The target is a putative 3-methyladenine DNA glycosylase from Verrucomicrobiales.

Target sequence: MERSQLKLHSSFFEQDPVASAKNLVGKRLVHGRCSGIIVETEAYAAENDEAAHTFNRPSARKFITNHEAGSAYVYLNYGMYWLANVLIKGNQGHGFVLIRAIRPEKGITTMQKRRATKDVKNLCSGPGKLTIALNINGDHHGQSFTKKTSKFWFEDTNEKIRVISDRRIGISRSKDLLWRFLEDDSDFVSKKKGR

Starting minibinder: MSNLSPAELRAMKDALHEFRHQMVDFVELLMESPPEDYDRIEAEATARFREYRELIAGSPELLREAERLFDKFRAVLKERRQ

This is the structural model for those sequences.
Amino acid sequence: MERSQLKLHSSFFEQDPVASAKNLVGKRLVHGRCSGIIVETEAYAAENDEAAHTFNRPSARKFITNHEAGSAYVYLNYGMYWLANVLIKGNQGHGFVLIRAIRPEKGITTMQKRRATKDVKNLCSGPGKLTIALNINGDHHGQSFTKKTSKFWFEDTNEKIRVISDRRIGISRSKDLLWRFLEDDSDFVSKKKGR
Amino acid sequence: MSNLSPAELRAMKDALHEFRHQMVDFVELLMESPPEDYDRIEAEATARFREYRELIAGSPELLREAERLFDKFRAVLKERRQ
Repeated sequence: MERSQLKLHSSFFEQDPVASAKNLVGKRLVHGRCSGIIVETEAYAAENDEAAHTFNRPSARKFITNHEAGSAYVYLNYGMYWLANVLIKGNQGHGFVLIRAIRPEKGITTMQKRRATKDVKNLCSGPGKLTIALNINGDHHGQSFTKKTSKFWFEDTNEKIRVISDRRIGISRSKDLLWRFLEDDSDFVSKKKGR
Repeated sequence: MSNLSPAELRAMKDALHEFRHQMVDFVELLMESPPEDYDRIEAEATARFREYRELIAGSPELLREAERLFDKFRAVLKERRQ
């Protein structure tokens, strides 16, 4: 089956965090029977990034020490929804990529039930929306995106997406970094560039 | 206390499910919006809370959860307005 050959190997997550965030746009995120094409990501550097959890959270620094590249870093935001990140461990530094939005592909009816909406454009157009839609939660924290036994993973695609950059959303520090990567003029991103 | 039919309880659980995800959507909208939009977003979320409160008023347990969700939205808004 060609699809098993499309799964991203651990070496993909051994790049630079910023490059990994950019290169994940256009890849597929899969969990069970649900999938979508990644249209928006953000990079966070483990060092010298005041917006990253590693700046002021010892548990995030310990996570980097105790886990391999391609591990899921999943946390509960505002006590309301989960945010899914993938750990990057590169030669030029470590960090995380936050998956901010996907374009729904398979399992849309299931996502609509989970999200309590029929509006396909609103299923996964935000980092909390997509984890609800894909049923990614705290049970997935620390698990691998890249092992053969994994229940969720990333895949290569034939998608040709024009990727642009903008400032990260919802942070109070390091606001000038253009470490948010998104499909240009997509209705499936959380926020279009310049808005 | 309340003697809800199974159908009535199911309808209220469905309404709470809808409301939960609308509050998630309103919180994400706050994160993505400039401060000049906050008063409008607050008014919309408050109106939505009032609507759903009536739909689930027959279950004190479900009503308390809806109130907790709306309180979380208000806490995020307060933090954003600082």

All structures and binding effects here are computed predictions that experiments would have to confirm.

## Mutant 1: E28D

Q: Binder Glu28, in helix 1, rests against target Tyr81, Gly126 and Pro127 and hydrogen-bonds to the Gly128 backbone. What happens to binding with E28D?

A: Predicted binding gets much weaker, so the starting design remains the incumbent, the best so far. The mutant cannot be placed reliably on the target. Aspartate may be too short to bring its charge to that backbone.

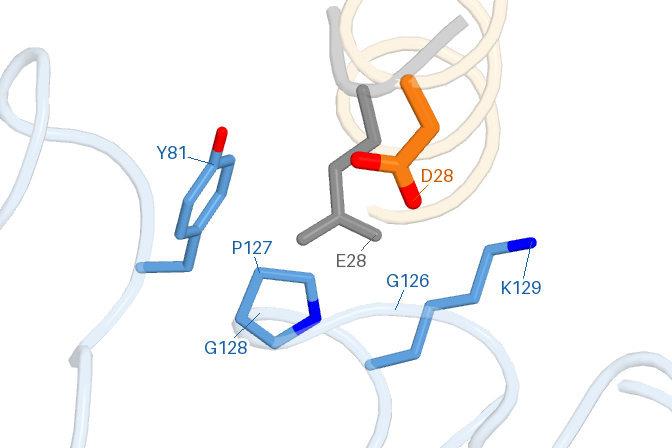
E28D near target Tyr81, Pro127 and Gly128, with the old side chain gray, the new one orange and target residues blue. Here and below, any dashes link polar atoms that lie close in one sampled model; some don't hold up in repeat predictions, and the text doesn't count them.

## Mutant 2: M31Y+E32D

Q: In helix 1, binder Met31 touches target Tyr78 and Gly170, while binder Glu32 touches target Ser190 and hydrogen-bonds through its backbone to Lys191. How would M31Y+E32D fare?

A: It is predicted to fare far worse than the incumbent. Tyr31 keeps the same partners, but Asp32 switches to target Ile169 and a salt bridge with Arg100. Binder Arg80 gains a hydrogen bond to target Tyr78, and binder Lys72 loses one to target Gly79. Neither replacement can be blamed alone.

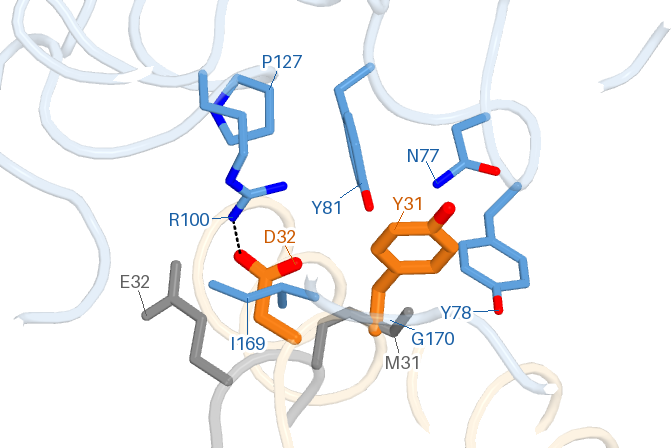
M31Y+E32D with target Tyr78, Arg100, Ile169 and Gly170.

## Mutant 3: R80K

Q: Binder Arg80, in helix 3, only grazes target Gly170. Would R80K leave binding unaffected?

A: Yes, computed binding is essentially unaffected, and the incumbent stays. Lys80 finds no lasting partner, which suggests that little depends on this conservative swap at the rim.

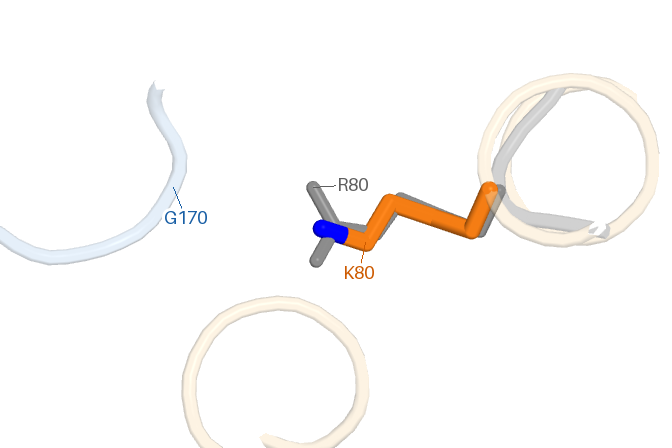
R80K beside target Gly170.

## Mutant 4: E32K+K72L

Q: Binder Glu32 meets target Ser190 and Lys191. Binder Lys72, in helix 3, lies against target Met80 and hydrogen-bonds to the Gly79 backbone. Does E32K+K72L hold the target more tightly?

A: By prediction, yes, and it becomes the incumbent. Lys32 keeps the backbone bond to target Lys191, leans on that residue and adds a hydrogen bond to the Ser190 backbone. Leu72 loses the hydrogen bond but stays on target Met80, now joined by binder Met23 and Val24. Binder Glu28 also bonds to the backbone of target Lys129. Nonpolar cover for the methionine and the added bonds may both help, though the replacements' shares cannot be separated.

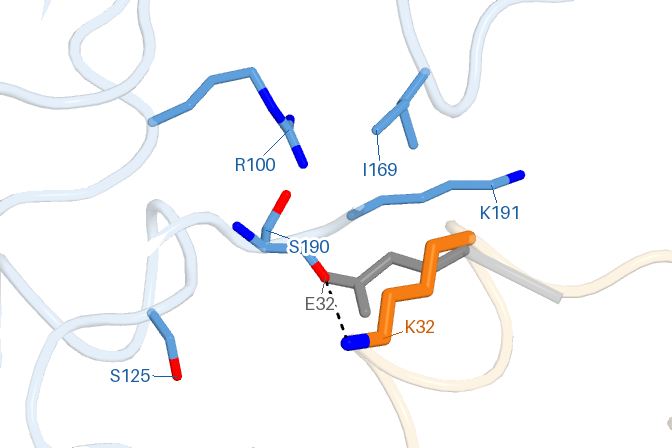
E32K with target Ile169, Ser190 and Lys191.

## Mutant 5: D25I+L69K

Q: Binder Asp25, in helix 1, forms a salt bridge with target Arg115 and a hydrogen bond to Asn122. Binder Leu69, in helix 3, brushes target Met80. Is D25I+L69K neutral?

A: No, it is predicted to be very detrimental, and no trustworthy bound arrangement emerges. Branched, nonpolar isoleucine may suit the polar patch poorly, or lysine may be unwelcome near the methionine.

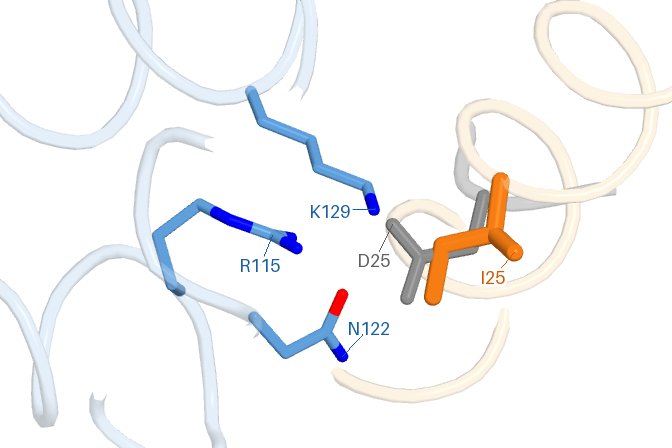
D25I with target Arg115, Asn122 and Lys129.

## Mutant 6: H21N

Q: Binder His21, in helix 1, hydrogen-bonds to the backbone of target Arg114 and touches Arg115, Ala116 and Ile132. Where does H21N land relative to the incumbent?

A: Above it in predicted binding, so H21N is carried forward. Asn21 keeps the backbone bond and adds a hydrogen bond to target Arg115. Binder His17 now bonds to target Arg114 as well, and binder Glu18 meets target Ala116. The smaller amide probably fits this polar surface better than the ring.

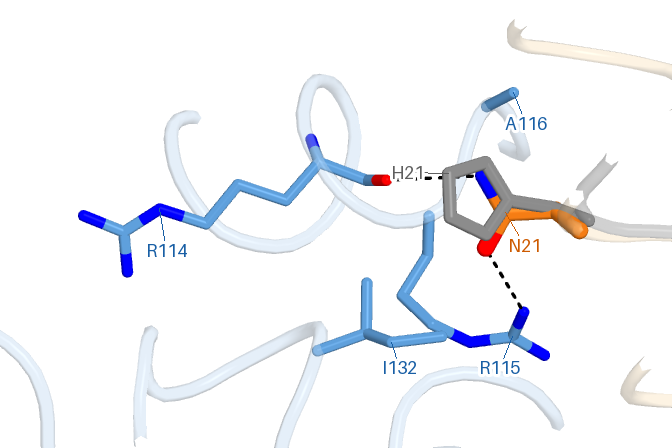
H21N with target Arg114, Arg115, Ala116 and Ile132.

## Mutant 7: M23A

Q: Binder Met23, in helix 1, sits against target Met80. What happens if we go with M23A?

A: Nothing much; modelled binding is roughly unchanged, and the incumbent stays. Ala23 still reaches target Met80, and binder Met31 regains contact with target Gly170. The long side chain seems dispensable.

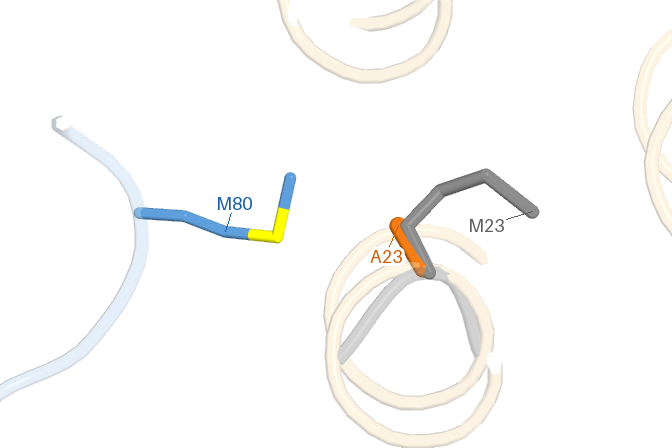
M23A beside target Met80.

## Mutant 8: E28N+K32T

Q: Binder Glu28 touches target Tyr81, Gly126 and Pro127 and bonds to the Gly128 and Lys129 backbone. Binder Lys32 bonds to target Ser190 and Lys191. Were the binder to carry E28N+K32T, how would it fare?

A: It is expected to be on par with the incumbent, which stays. Asn28 touches only target Lys129, and Thr32 rests on target Ile169, Ser190 and Lys191. Both positions lose their hydrogen bonds, so the contacts do not readily explain the tie. A short neutral amide may be easier to accommodate than a short charged aspartate, although the backgrounds differ.

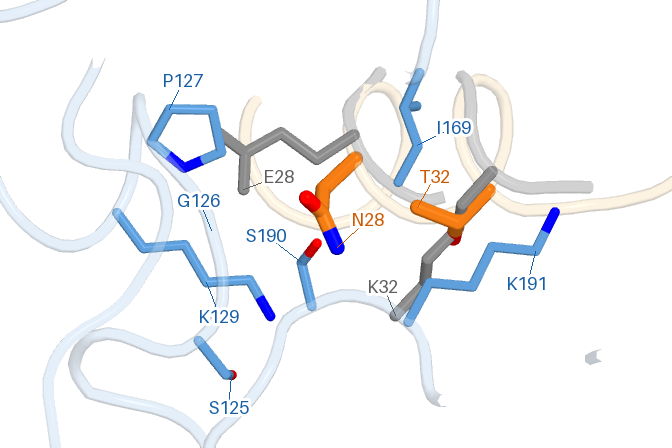
E28N+K32T with target Lys129, Ile169, Ser190 and Lys191.

## Mutant 9: K32V

Q: Binder Lys32 hydrogen-bonds to target Ser190 and Lys191. Is it true that K32V would leave binding unaffected?

A: Yes, the prediction hardly moves, and lysine is retained. Val32 trades those bonds for contact with target Ile169 and Lys191, so nonpolar packing may serve about as well here.

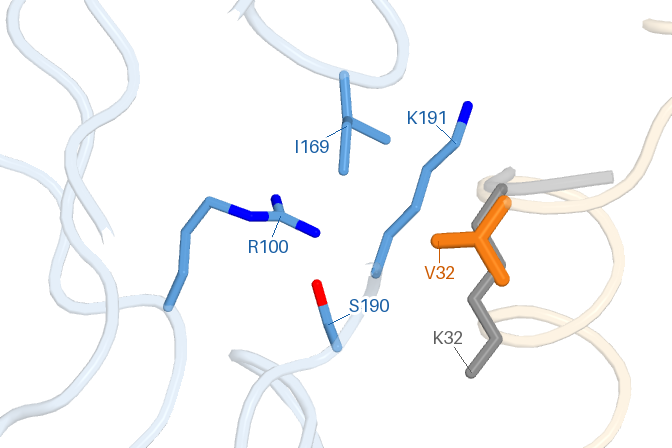
K32V with target Ile169, Ser190 and Lys191.

## Mutant 10: V27I+L69Y

Q: Binder Val27 nestles among target Tyr78, Met80 and Tyr81, while binder Leu69 skims target Met80. Does V27I+L69Y hold on more tightly?

A: Seemingly not; its predicted grip stays similar, and the incumbent stands. Ile27 keeps the same partners. Tyr69 settles on target Met80 while binder Met23 loses it, so one contact may simply replace another.

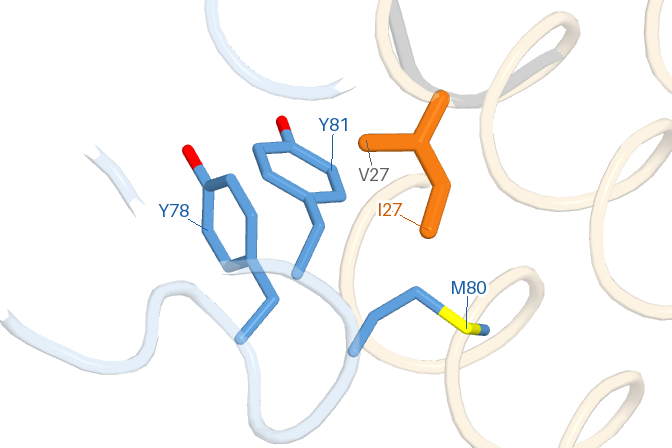
V27I with target Tyr78, Met80 and Tyr81.

## Mutant 11: M23S+D25G

Q: Binder Met23 touches target Met80, and binder Asp25 pairs with target Arg115 and Asn122. Is M23S+D25G a neutral change?

A: Yes, it is computed to be neutral and is not adopted. Ser23 still touches target Met80, Gly25 merely grazes target Lys129, and binder Val24 gains contact with target Gly128. The salt bridge appears dispensable, so its loss alone is unlikely to explain D25I+L69K.

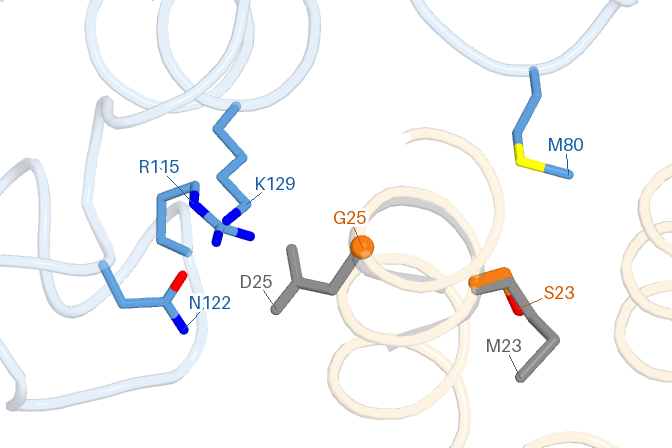
M23S+D25G with target Met80, Arg115, Asn122 and Lys129.

## Mutant 12: V24W+E79V

Q: Binder Val24, in helix 1, fits against target Met80, Tyr81 and Ile132. Binder Glu79, in helix 3, scarcely reaches target Tyr78. Where does V24W+E79V land?

A: Far below the incumbent in predicted binding. Trp24 keeps its neighbours and bonds to the backbone of target Met80, while Val79 has no stable contact. Binder Met23, Val27 and Glu28 lose target Met80, Tyr78 and Pro127, respectively. The bulky indole may wedge the helix away, though E79V could contribute.

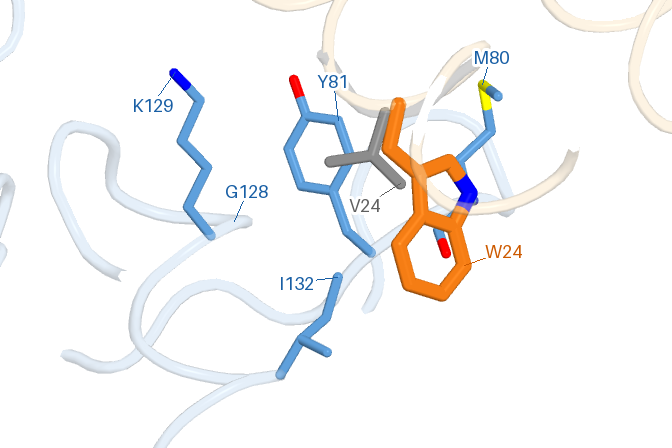
V24W with target Met80, Tyr81 and Ile132.

## Mutant 13: E28W

Q: Binder Glu28 lies along target Tyr81, Gly126 and Pro127, bonding to the Gly128 and Lys129 backbone. What happens with E28W?

A: Modelled binding gets weaker. Trp28 touches target Tyr81, Pro127, Gly128 and Lys129 without hydrogen bonds. Binder Val27 loses target Tyr78, and binder Lys32 loses its bond to target Ser190. Since the mutant with asparagine tolerates losing glutamate's bonds, bulk is the likelier problem.

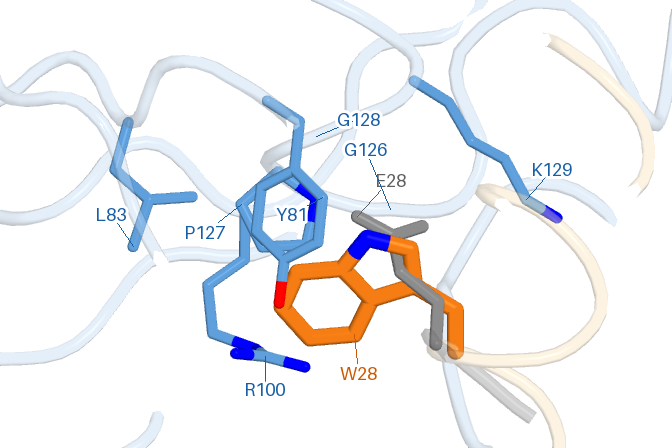
E28W with target Tyr81, Pro127, Gly128 and Lys129.

## Mutant 14: E18Y+N21G

Q: In helix 1, binder Glu18 touches target Ala116, and binder Asn21 bonds to target Arg114 and Arg115. How would a binder carrying E18Y+N21G fare?

A: It is predicted to fare worse than the incumbent. Tyr18 still meets target Ala116, but Gly21 makes only faint contact with target Arg115. Binder His17 loses its bond to target Arg114, and binder Glu28 leaves target Pro127. Removing the amide is a plausible cause, but it is not tested alone.

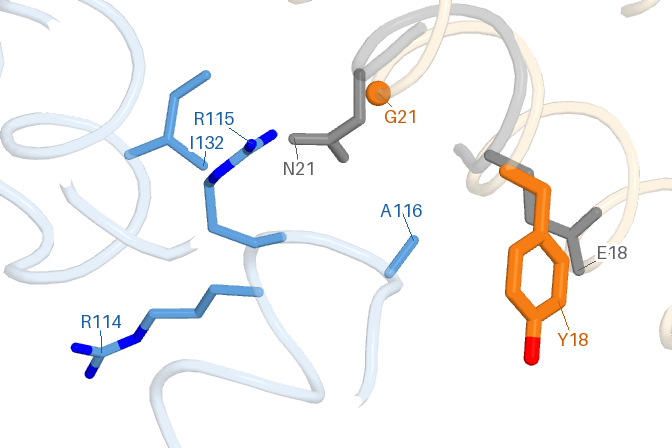
E18Y+N21G with target Arg114, Arg115 and Ala116.

## Mutant 15: V24Q+V76A

Q: Binder Val24 contacts target Met80, Tyr81 and Ile132, and binder Val76, in helix 3, contacts target Tyr78. Would V24Q+V76A leave binding unaffected?

A: Yes, predicted binding is about the same. Both positions keep their partners, and Gln24 adds a bond to the backbone of target Met80. Binder Glu79 gains target Tyr78, while binder Asp25 loses its bond to target Asn122 and binder Lys32 stops leaning on target Lys191. Flexible glutamine may fit where tryptophan crowds.

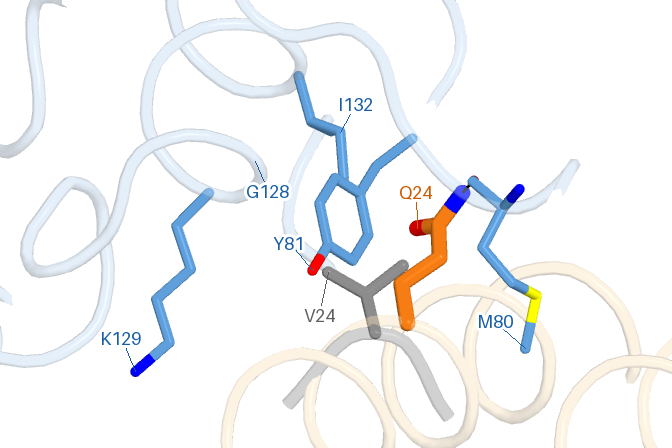
V24Q with target Met80, Tyr81 and Ile132.

## What the target wants

The best design carries H21N+E32K+K72L. It is predicted to bind far better than the start, with a confidently modelled interface.

Final sequence: MSNLSPAELRAMKDALHEFRNQMVDFVELLMKSPPEDYDRIEAEATARFREYRELIAGSPELLREAERLFDLFRAVLKERRQ

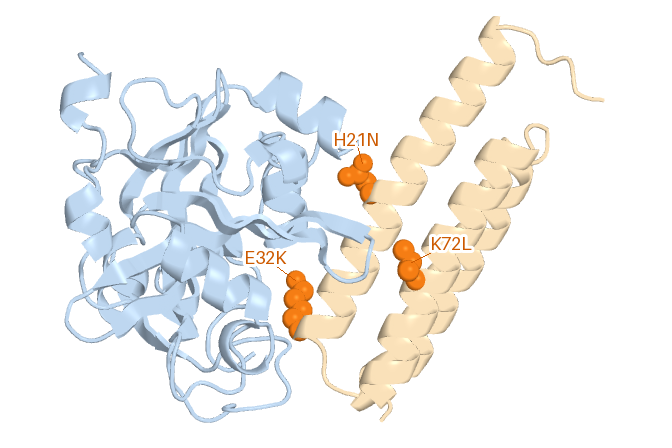
The final complex, with the target pale blue, the binder pale orange and the side chains of H21N+E32K+K72L as orange spheres.

Binder helix 1 carries most of the interface. The predictions favor a small amide at position 21, hydrogen-bonding to target Arg114 and Arg115, with binder His17 bonding alongside. They also favor moderately sized, mostly nonpolar side chains at binder positions 24, 27, 31, 72 and 76, covering target Tyr78, Met80 and Tyr81. Glutamate at 28 reaches the backbone of target Gly128 and Lys129, though asparagine is tolerated alongside K32T. Position 32 accepts lysine, valine or threonine, and positions 23 and 25 can be small.

The predictions disfavor aspartate or tryptophan at 28. With less certainty, because each comes paired with another replacement, they also argue against glycine at 21, tryptophan at 24, isoleucine at 25, tyrosine at 31, aspartate at 32 and lysine at 69.